Side-chain swaps in an antibody Fv directed at ribosomal protein L23

The surface covered by the binder comprised an exposed strand, part of a helix and the neighbouring loops of 50S ribosomal protein L23 from a termite gut metagenome. The binder was an antibody Fv, and a script chose swaps that were each applied to the best design so far. All structures and binding outcomes were computed, and none was tested by experiment.

Target sequence: MEYTTAPLRKVISPKETLKNLPIGVEYEILAKDIKSNVLRSMKTQLEREFDMKFKVSEAGLVDRTKVTRLK

Starting design: VH: EVQLLESGPGLVKPSQTLSLTCTVSGGNILYAPISWSWIRQHPGKGLEWIGYIYMGVFRAYNPSLKSRVAMSVDTSKNQFSLTLSSVTAADTAVYYCARKLTQKRYFDIWGQGTLVTVSS VL: DIQMTQSPSSLSASVGDRVTIACRASQSIEDKLNWYQQKPGKAPKLLIYAASNLASGVPSRFSGSGSGTDFTLTISSVRPEDFATYFCQQYYTVPYTFGQGTKVDIK

Here is the predicted structure of the unmutated complex.
Amino acid sequence: MEYTTAPLRKVISPKETLKNLPIGVEYEILAKDIKSNVLRSMKTQLEREFDMKFKVSEAGLVDRTKVTRLK
Amino acid sequence: EVQLLESGPGLVKPSQTLSLTCTVSGGNILYAPISWSWIRQHPGKGLEWIGYIYMGVFRAYNPSLKSRVAMSVDTSKNQFSLTLSSVTAADTAVYYCARKLTQKRYFDIWGQGTLVTVSS
Amino acid sequence: DIQMTQSPSSLSASVGDRVTIACRASQSIEDKLNWYQQKPGKAPKLLIYAASNLASGVPSRFSGSGSGTDFTLTISSVRPEDFATYFCQQYYTVPYTFGQGTKVDIK
């Protein structure tokens, strides 16, 4: 099936981006871009709605969060 | 058609920070799930993946470089950038920016490359 | 990290020869392997993705095979424009890693 972007918007939402992450890649997100509480909320929503699992952890630095899609 | 062009100084002194910028034309840097990537090639050696930034905010780095590397986007200029701190002669390489489609998992569009030499 | 080892490091071939390049992964990567061609002074160009799929616009004389740890790129009948260095690259896990390259010289 062909991958497509939304025709009227050229940018997809952070939640939709998280939904499309490749499995097994650890991403680093700066807090100024997306706060860890927001990422945890997105994780909970996606895990509830779909057969997905994410690991969300804060790095030793307070300015960033790590996210890995597990399934 | 999407095109990528690297820019930055060709010569950097040891212990300083290397900074490179990739200008994207013919497309928007925040389109689709595209990972905007940096890859380098040492003289006479193979290619090394440095990292990428996905949708402007999700950063993945080679663990061998993660303590020294940072990436960012400037959406107003349609550019993404690489910084590599505390450089040594071992960081001398041709630096490429490249586009990776997340679902396809390969680097389909590459810049022309820019040589960065780390020398006293 | 998954190490990718190519053999041979270099070879010479005459036009019309069959050329075979091997790539070995230090652990199973399933079929998650790409092949790139790089000509002097140019960026790499994708040839094969997912071990055996020909990229758009790549001549049918190129083919890829293998899975697990052992992979092969084959040029069935070498042409003068195939003078280049060839790299395998795994995308099974990060960091993405490349083989050291195989230089093909045309006699």

Binder residues are marked VH or VL, and unmarked residues belong to the target. Numbering is sequential along each chain and follows no antibody convention.

The first design carried VH Y52→R, replacing a CDR-H2 tyrosine that lay against Y27 and hydrogen-bonded to it. With this swap, the binder was expected to bind far less tightly than the starting design. The variant could not be placed reliably on the target. A flexible, charged arginine was probably a poor substitute for a ring that offered Y27 both a flat surface and a hydroxyl group.

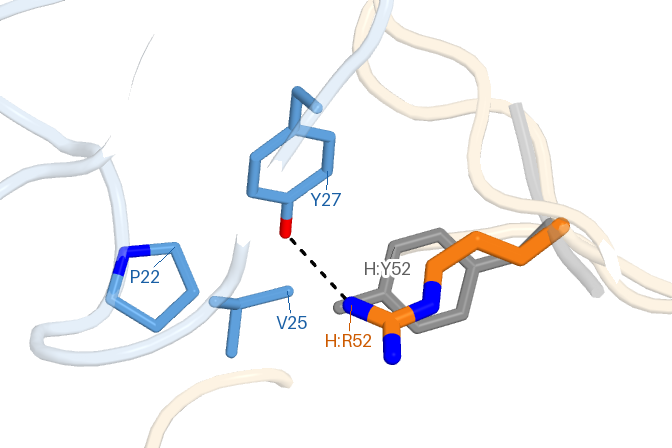
VH Y52→R is shown near P22, V25 and Y27, with the old side chain in gray, the new one in orange and target residues in blue. Here and below, any dashes link polar atoms that lie close in one sampled model; some don't hold up in repeat predictions, and the text doesn't count them.

The second design combined VH F58→Y, R59→Q, Y61→F and R105→N. VH F58 had sat in a largely hydrophobic patch of T17, L18, L21, Y27 and I29. VH R59 had paired its backbone with that of E28, rested on E28 and L30, and formed a salt bridge with D33. VH Y61 had only grazed E28, as VH R105 had P22 and I23. With these swaps introduced, predicted affinity fell sharply, and no dependable pose emerged. Burying a hydroxyl and losing the salt bridge were plausible causes, though neither was isolated.

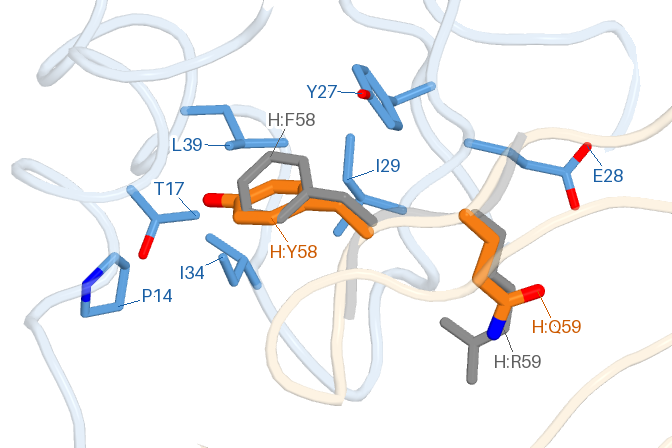
VH F58→Y and R59→Q are laid onto the earlier design's pose, near T17, Y27, E28 and I29.

The third design paired VH I34→L, at a position without lasting target contact, with VL V94→H, where the CDR-L3 valine had touched V25. Predicted binding by this variant surpassed that of the starting design, and both swaps were carried forward. VL H94 still lay against V25 and VH L34 made no persistent contact, so the contacts did not explain the gain.

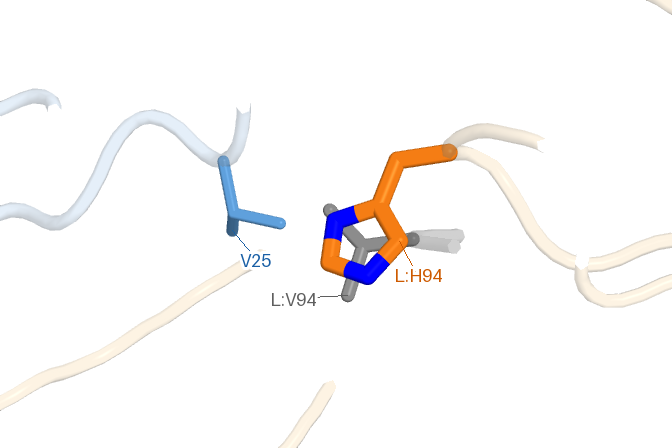
VL V94→H is shown beside V25.

The fourth design made the swaps VH N28→F, M55→T, F58→V and R59→M. VH N28 had no regular partner and VH M55 had touched T17, while VH F58 occupied the hydrophobic patch and VH R59 engaged E28, L30 and D33. Introducing these swaps greatly lowered the modelled affinity and left the binding position uncertain. Shortening the side chain in the patch while removing the charge facing D33 may have taken too much from CDR-H2 at once.

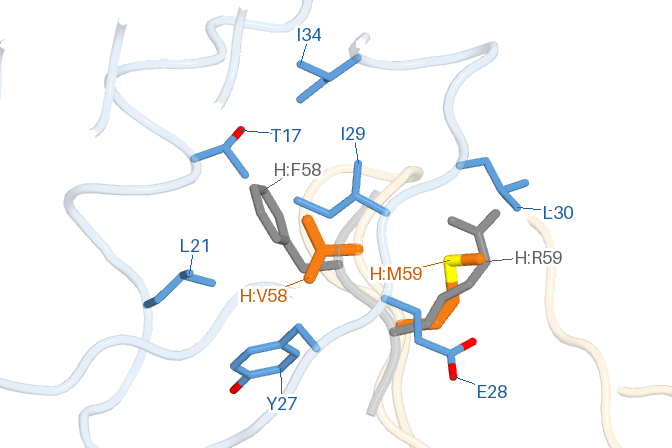
VH F58→V and R59→M are shown with T17, L21, Y27, E28, I29 and L30.

The fifth design joined VH N28→S, still outside the steady interface, to VH R59→Y, which removed the partner of D33. With this pair, the binder was expected to bind less tightly than the best design so far. In a shifted pose, VH Y59 kept the backbone bond to E28, covered E28 and L30, and hydrogen-bonded to R64. VH Y54 gained a bond to the T17 backbone, and VH K66 a salt bridge with E28. These additions apparently could not make up for the arginine, although the serine may also have mattered.

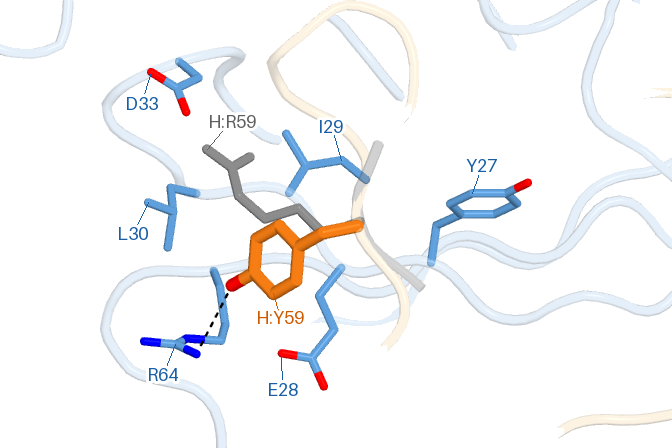
VH R59→Y is shown with E28, L30, D33 and R64.

The sixth design carried VH A60→N alone, replacing an alanine that rested on Y27. With the asparagine introduced, computed affinity fell, and the swap was set aside. VH N60 stayed on Y27 and hydrogen-bonded to the E26 backbone, but the binder moved, so that VH F58 reached V67 and VH Y54 left T17. In this setting, accommodating the larger side chain may have cost more than the new bond returned.

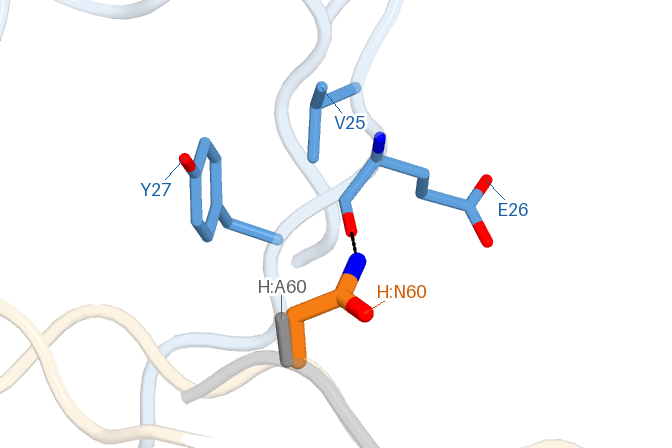
VH A60→N is shown near V25, E26 and Y27, with the old binder laid onto the new pose.

The seventh design combined VH N28→L, L30→S, A60→G and R105→G. Of the old residues, only VH A60, on Y27, had made firm contact; VH L30 had brushed V11, and VH R105 had skimmed P22 and I23. Predicted binding by this variant trailed far behind that of the best design so far, and no reliable complex was obtained. The glycines may have loosened CDR-H2 and CDR-H3, but the individual effects could not be separated.

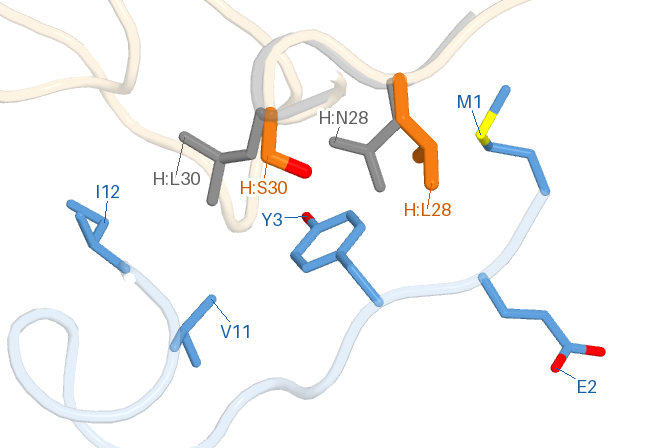
VH N28→L and L30→S are laid onto the earlier design's pose, near Y3, V11 and I12.

The eighth design brought together VH N28→Y, Y31→H, F58→L and T102→I. The CDR-H1 residues VH N28 and Y31 had lacked stable contacts, VH F58 had filled the hydrophobic patch, and VH T102 in CDR-H3 had touched P22. Introducing the set raised predicted affinity, and it became the best design so far. VH Y28 now lay against R9, while VH H31 remained unengaged. VH L58 held L21, Y27 and I29 but gave up T17 and L18, and VH I102 stayed on P22. The added aromatic contact and a more hydrophobic neighbour for the proline could each have helped.

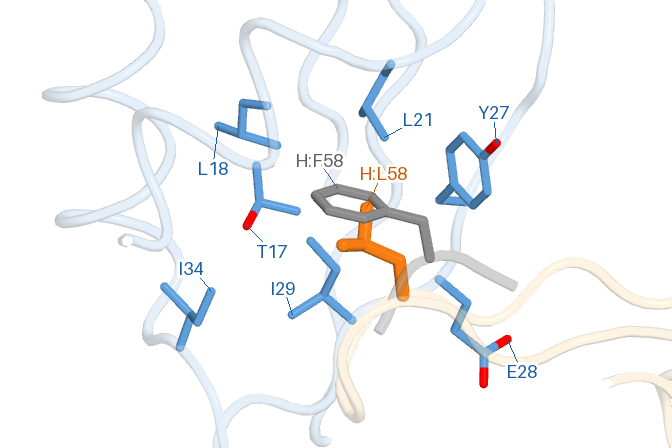
VH F58→L is shown among T17, L18, L21, Y27 and I29.

The ninth design applied VH Y28→D to the tyrosine on R9, and VH L58→F to the leucine on L21, Y27 and I29. With these swaps, the binder was expected to bind about as tightly, and neither was kept. VH D28 scarcely reached R9 despite its opposite charge, whereas VH F58 recovered T17 and L18. Either both swaps were nearly neutral or their effects cancelled.

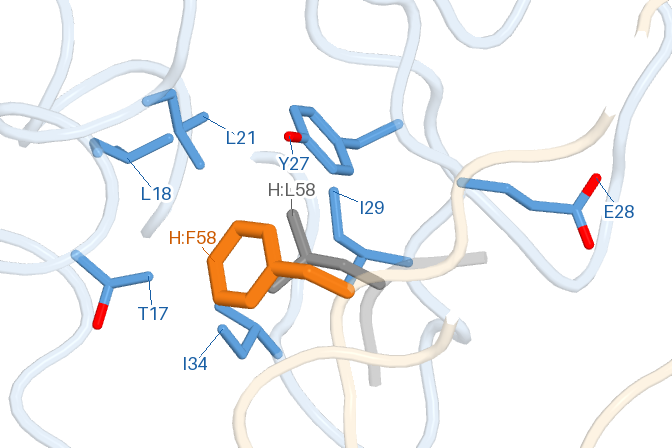
VH L58→F is shown among T17, L18, L21, Y27 and I29.

The tenth design repeated VH A60→N, again replacing the alanine against Y27. With the swap introduced into this background, predicted affinity rose, and the asparagine was retained. VH N60 bonded to the E26 backbone and touched Y27 as before. Nearby, VH Y54 left T17 and L21 and bonded to the N20 backbone, VH Q103 lost its own bond to that backbone, and VH M55 gained contact with N20. Since the asparagine's own contacts matched those in the sixth design, its value seemed to depend on how the surrounding residues adjusted.

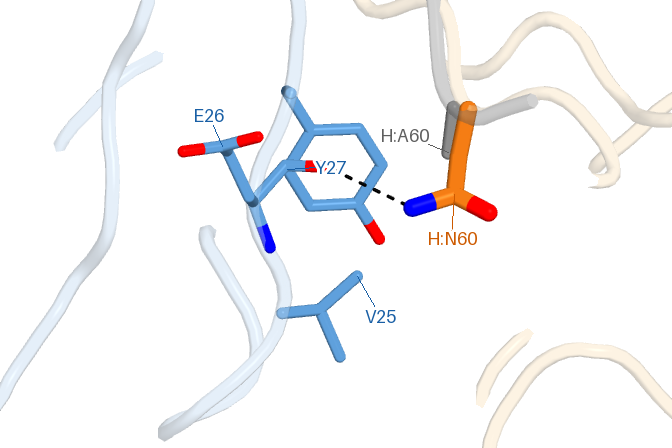
VH A60→N is shown beside V25, E26 and Y27.

The eleventh design carried VH M55→L, where the methionine had spanned I12, T17 and N20. Modelled binding by the leucine variant surpassed that of the best design so far, and the swap was adopted. VH L55 retained only the contact with N20, so broader contact could not account for the gain. Leucine has less flexibility to lose on binding and may have fitted more easily beside the helix.

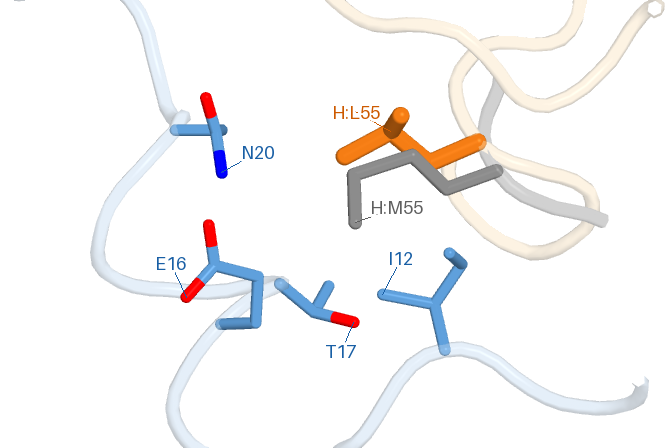
VH M55→L is shown with I12, E16, T17 and N20.

The twelfth design made the swap VH A32→R, at a CDR-H1 alanine in marginal contact with N20. Introducing the arginine left predicted affinity about where it was, and the alanine stayed. VH R32 lay along N20 and formed a salt bridge with E16. Such a pair, if exposed, may only repay the cost of shedding water and ordering a long side chain.

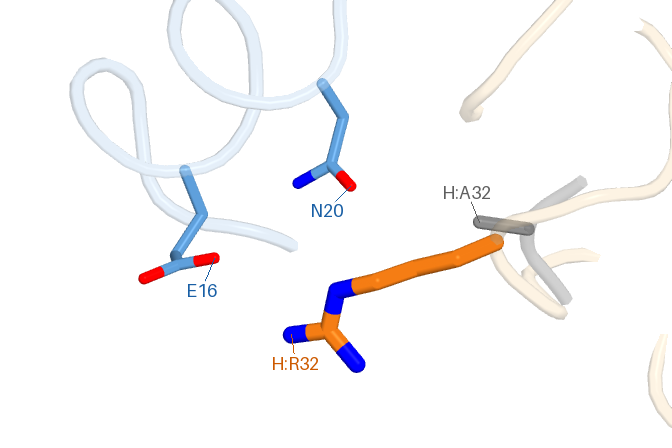
VH A32→R is shown with E16 and N20.

The thirteenth design carried VH L30→S, replacing a leucine that lightly touched R9, K10 and I12. With serine there, the binder was expected to bind less tightly, and the swap was dropped. VH S30 merely brushed L8. Such faint contacts explained little, though the leucine may have supported the shape of CDR-H1.

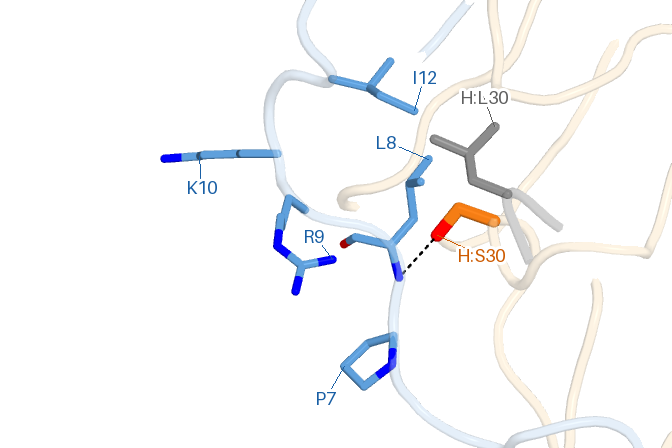
VH L30→S is shown near L8, R9, K10 and I12.

The fourteenth design combined VH Y28→F and L30→I with VL A55→Q and T93→N. By this stage VH Y28 rested on L8 and bonded to the R9 backbone, VH L30 skirted R9, K10 and I12, and neither VL residue had a consistent target partner. With these swaps introduced, computed affinity held steady, and none was carried forward. VH F28 lay on T5 and A6, VH I30 met I12, and the VL positions stayed uninvolved. This target loop appeared to offer alternative resting places for aromatic and aliphatic side chains.

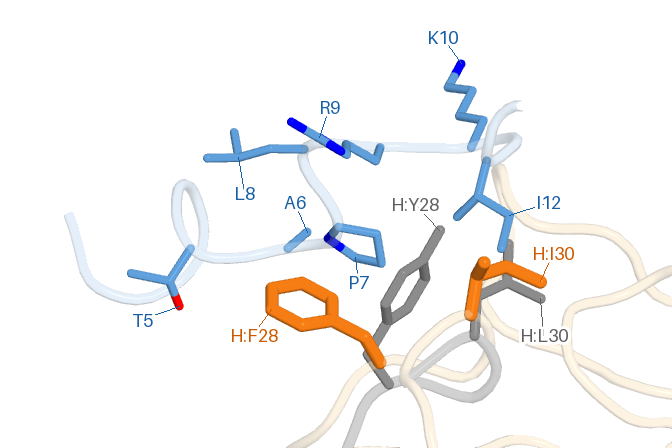
VH Y28→F and L30→I are shown with T5, A6, L8, R9 and I12.

The fifteenth design paired VH Y28→E, removing the tyrosine on L8 and R9, with VH L58→F, where leucine now touched T17, L21, Y27 and I29. Predicted binding by this variant trailed that of the best design so far. The pose changed, and VH E28 only grazed K10, while VH F58 added L18 and V67 and VH Y54 regained L21. Compared with the similar ninth design, the tyrosine now had a backbone bond to lose, which might explain the poorer result; the bulkier ring might also have displaced the binder.

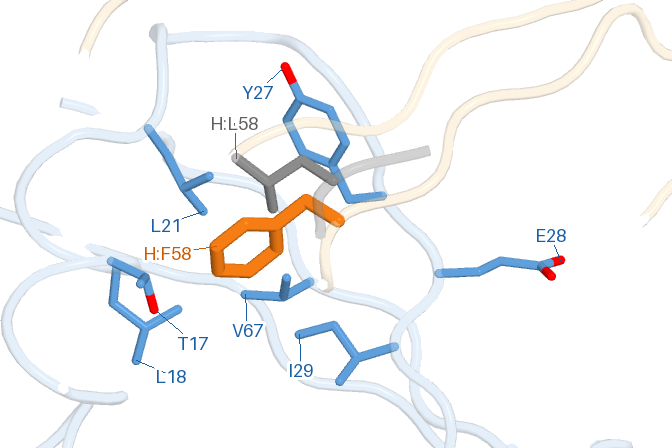
VH L58→F is shown among T17, L18, L21, Y27, I29 and V67.

The sixteenth design carried VH Y54→L and R59→F. The tyrosine had lain on N20 and bonded to its backbone, and the arginine had engaged E28, L30 and D33. Introducing both swaps lowered predicted affinity severely. VH L54 touched Y27 instead, and VH N60 lost its contact there. VH F59 preserved the backbone pairing and covered E28 and L30, but could form no salt bridge. Nonpolar contact seemed unable to replace the polar links to N20 and D33, although the share of each swap was unknown.

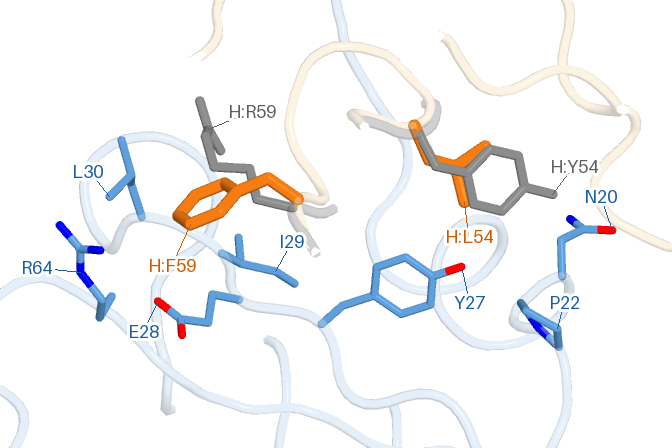
VH R59→F and Y54→L are shown with N20, Y27, E28 and L30.

The seventeenth design combined VH H31→W, A32→L, Y52→M and V57→Y. The old residues had, respectively, rested on L8, brushed N20, touched and hydrogen-bonded to Y27, and lain against D33. With these swaps, the binder was expected to bind far less tightly. VH W31 met A6 and P7 and bonded to the A6 backbone, VH L32 touched I12, and VH Y57 bonded to T17 while contacting I29, D33 and I34. VH M52, however, met Y27 without a hydrogen bond, and in the altered pose VH Y54 lost its bond to N20 and VH L58 left T17 and L21. The new contacts probably came at the expense of the central CDR-H2 fit.

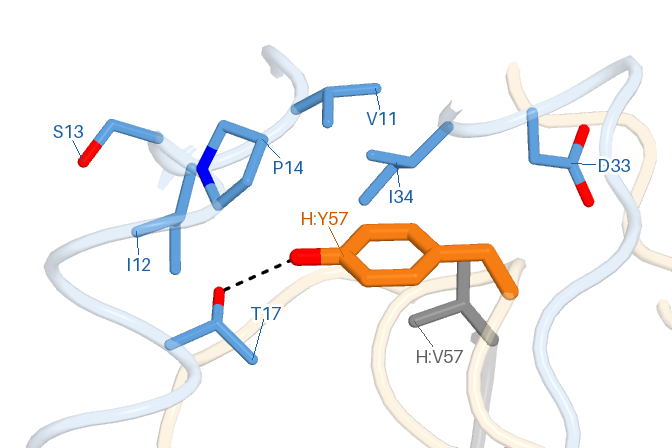
VH V57→Y is shown near I12, P14, T17, D33 and I34.

The best design overall was the eleventh, which had a confidently modelled interface and was predicted to bind far better than the start. It carried VH N28→Y, Y31→H, I34→L, M55→L, F58→L, A60→N and T102→I, together with VL V94→H.

Final design: VH: EVQLLESGPGLVKPSQTLSLTCTVSGGYILHAPLSWSWIRQHPGKGLEWIGYIYLGVLRNYNPSLKSRVAMSVDTSKNQFSLTLSSVTAADTAVYYCARKLIQKRYFDIWGQGTLVTVSS VL: DIQMTQSPSSLSASVGDRVTIACRASQSIEDKLNWYQQKPGKAPKLLIYAASNLASGVPSRFSGSGSGTDFTLTISSVRPEDFATYFCQQYYTHPYTFGQGTKVDIK

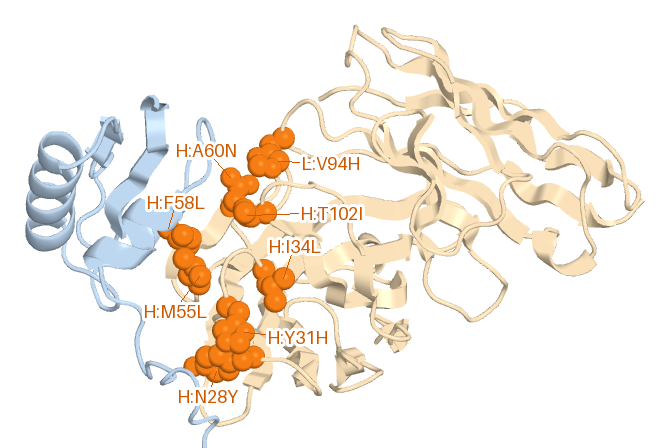
The whole final complex is shown with the target in pale blue, the binder in pale orange and the side chains that differ from the start as orange spheres.

Taken together, the predictions favoured an interface carried by CDR-H2 along the target strand from Y27 to L30 and the adjacent helix. They preferred tyrosine at VH 52 against Y27, and the strongest predicted binder also had tyrosine at VH 54 bonding to N20 and arginine at VH 59 reaching D33. VH 58 suited a sizeable nonpolar side chain, leucine or in some backgrounds phenylalanine. Leucine was favoured over methionine at VH 55, whereas asparagine at VH 60 helped only after other positions had changed. At the rim, the favoured arrangement placed an aromatic residue at VH 28, an aliphatic one at VH 30, VH I102 on P22 and VL H94 on V25, although most of these were tested only in combination.

The predictions argued against replacing VH Y52 or VH R59, since every design that did so fared worse, and against serine at VH 30. They also gave little reason to pursue extra salt bridges or bulky side chains for their own sake, particularly where these moved the binder from its established pose.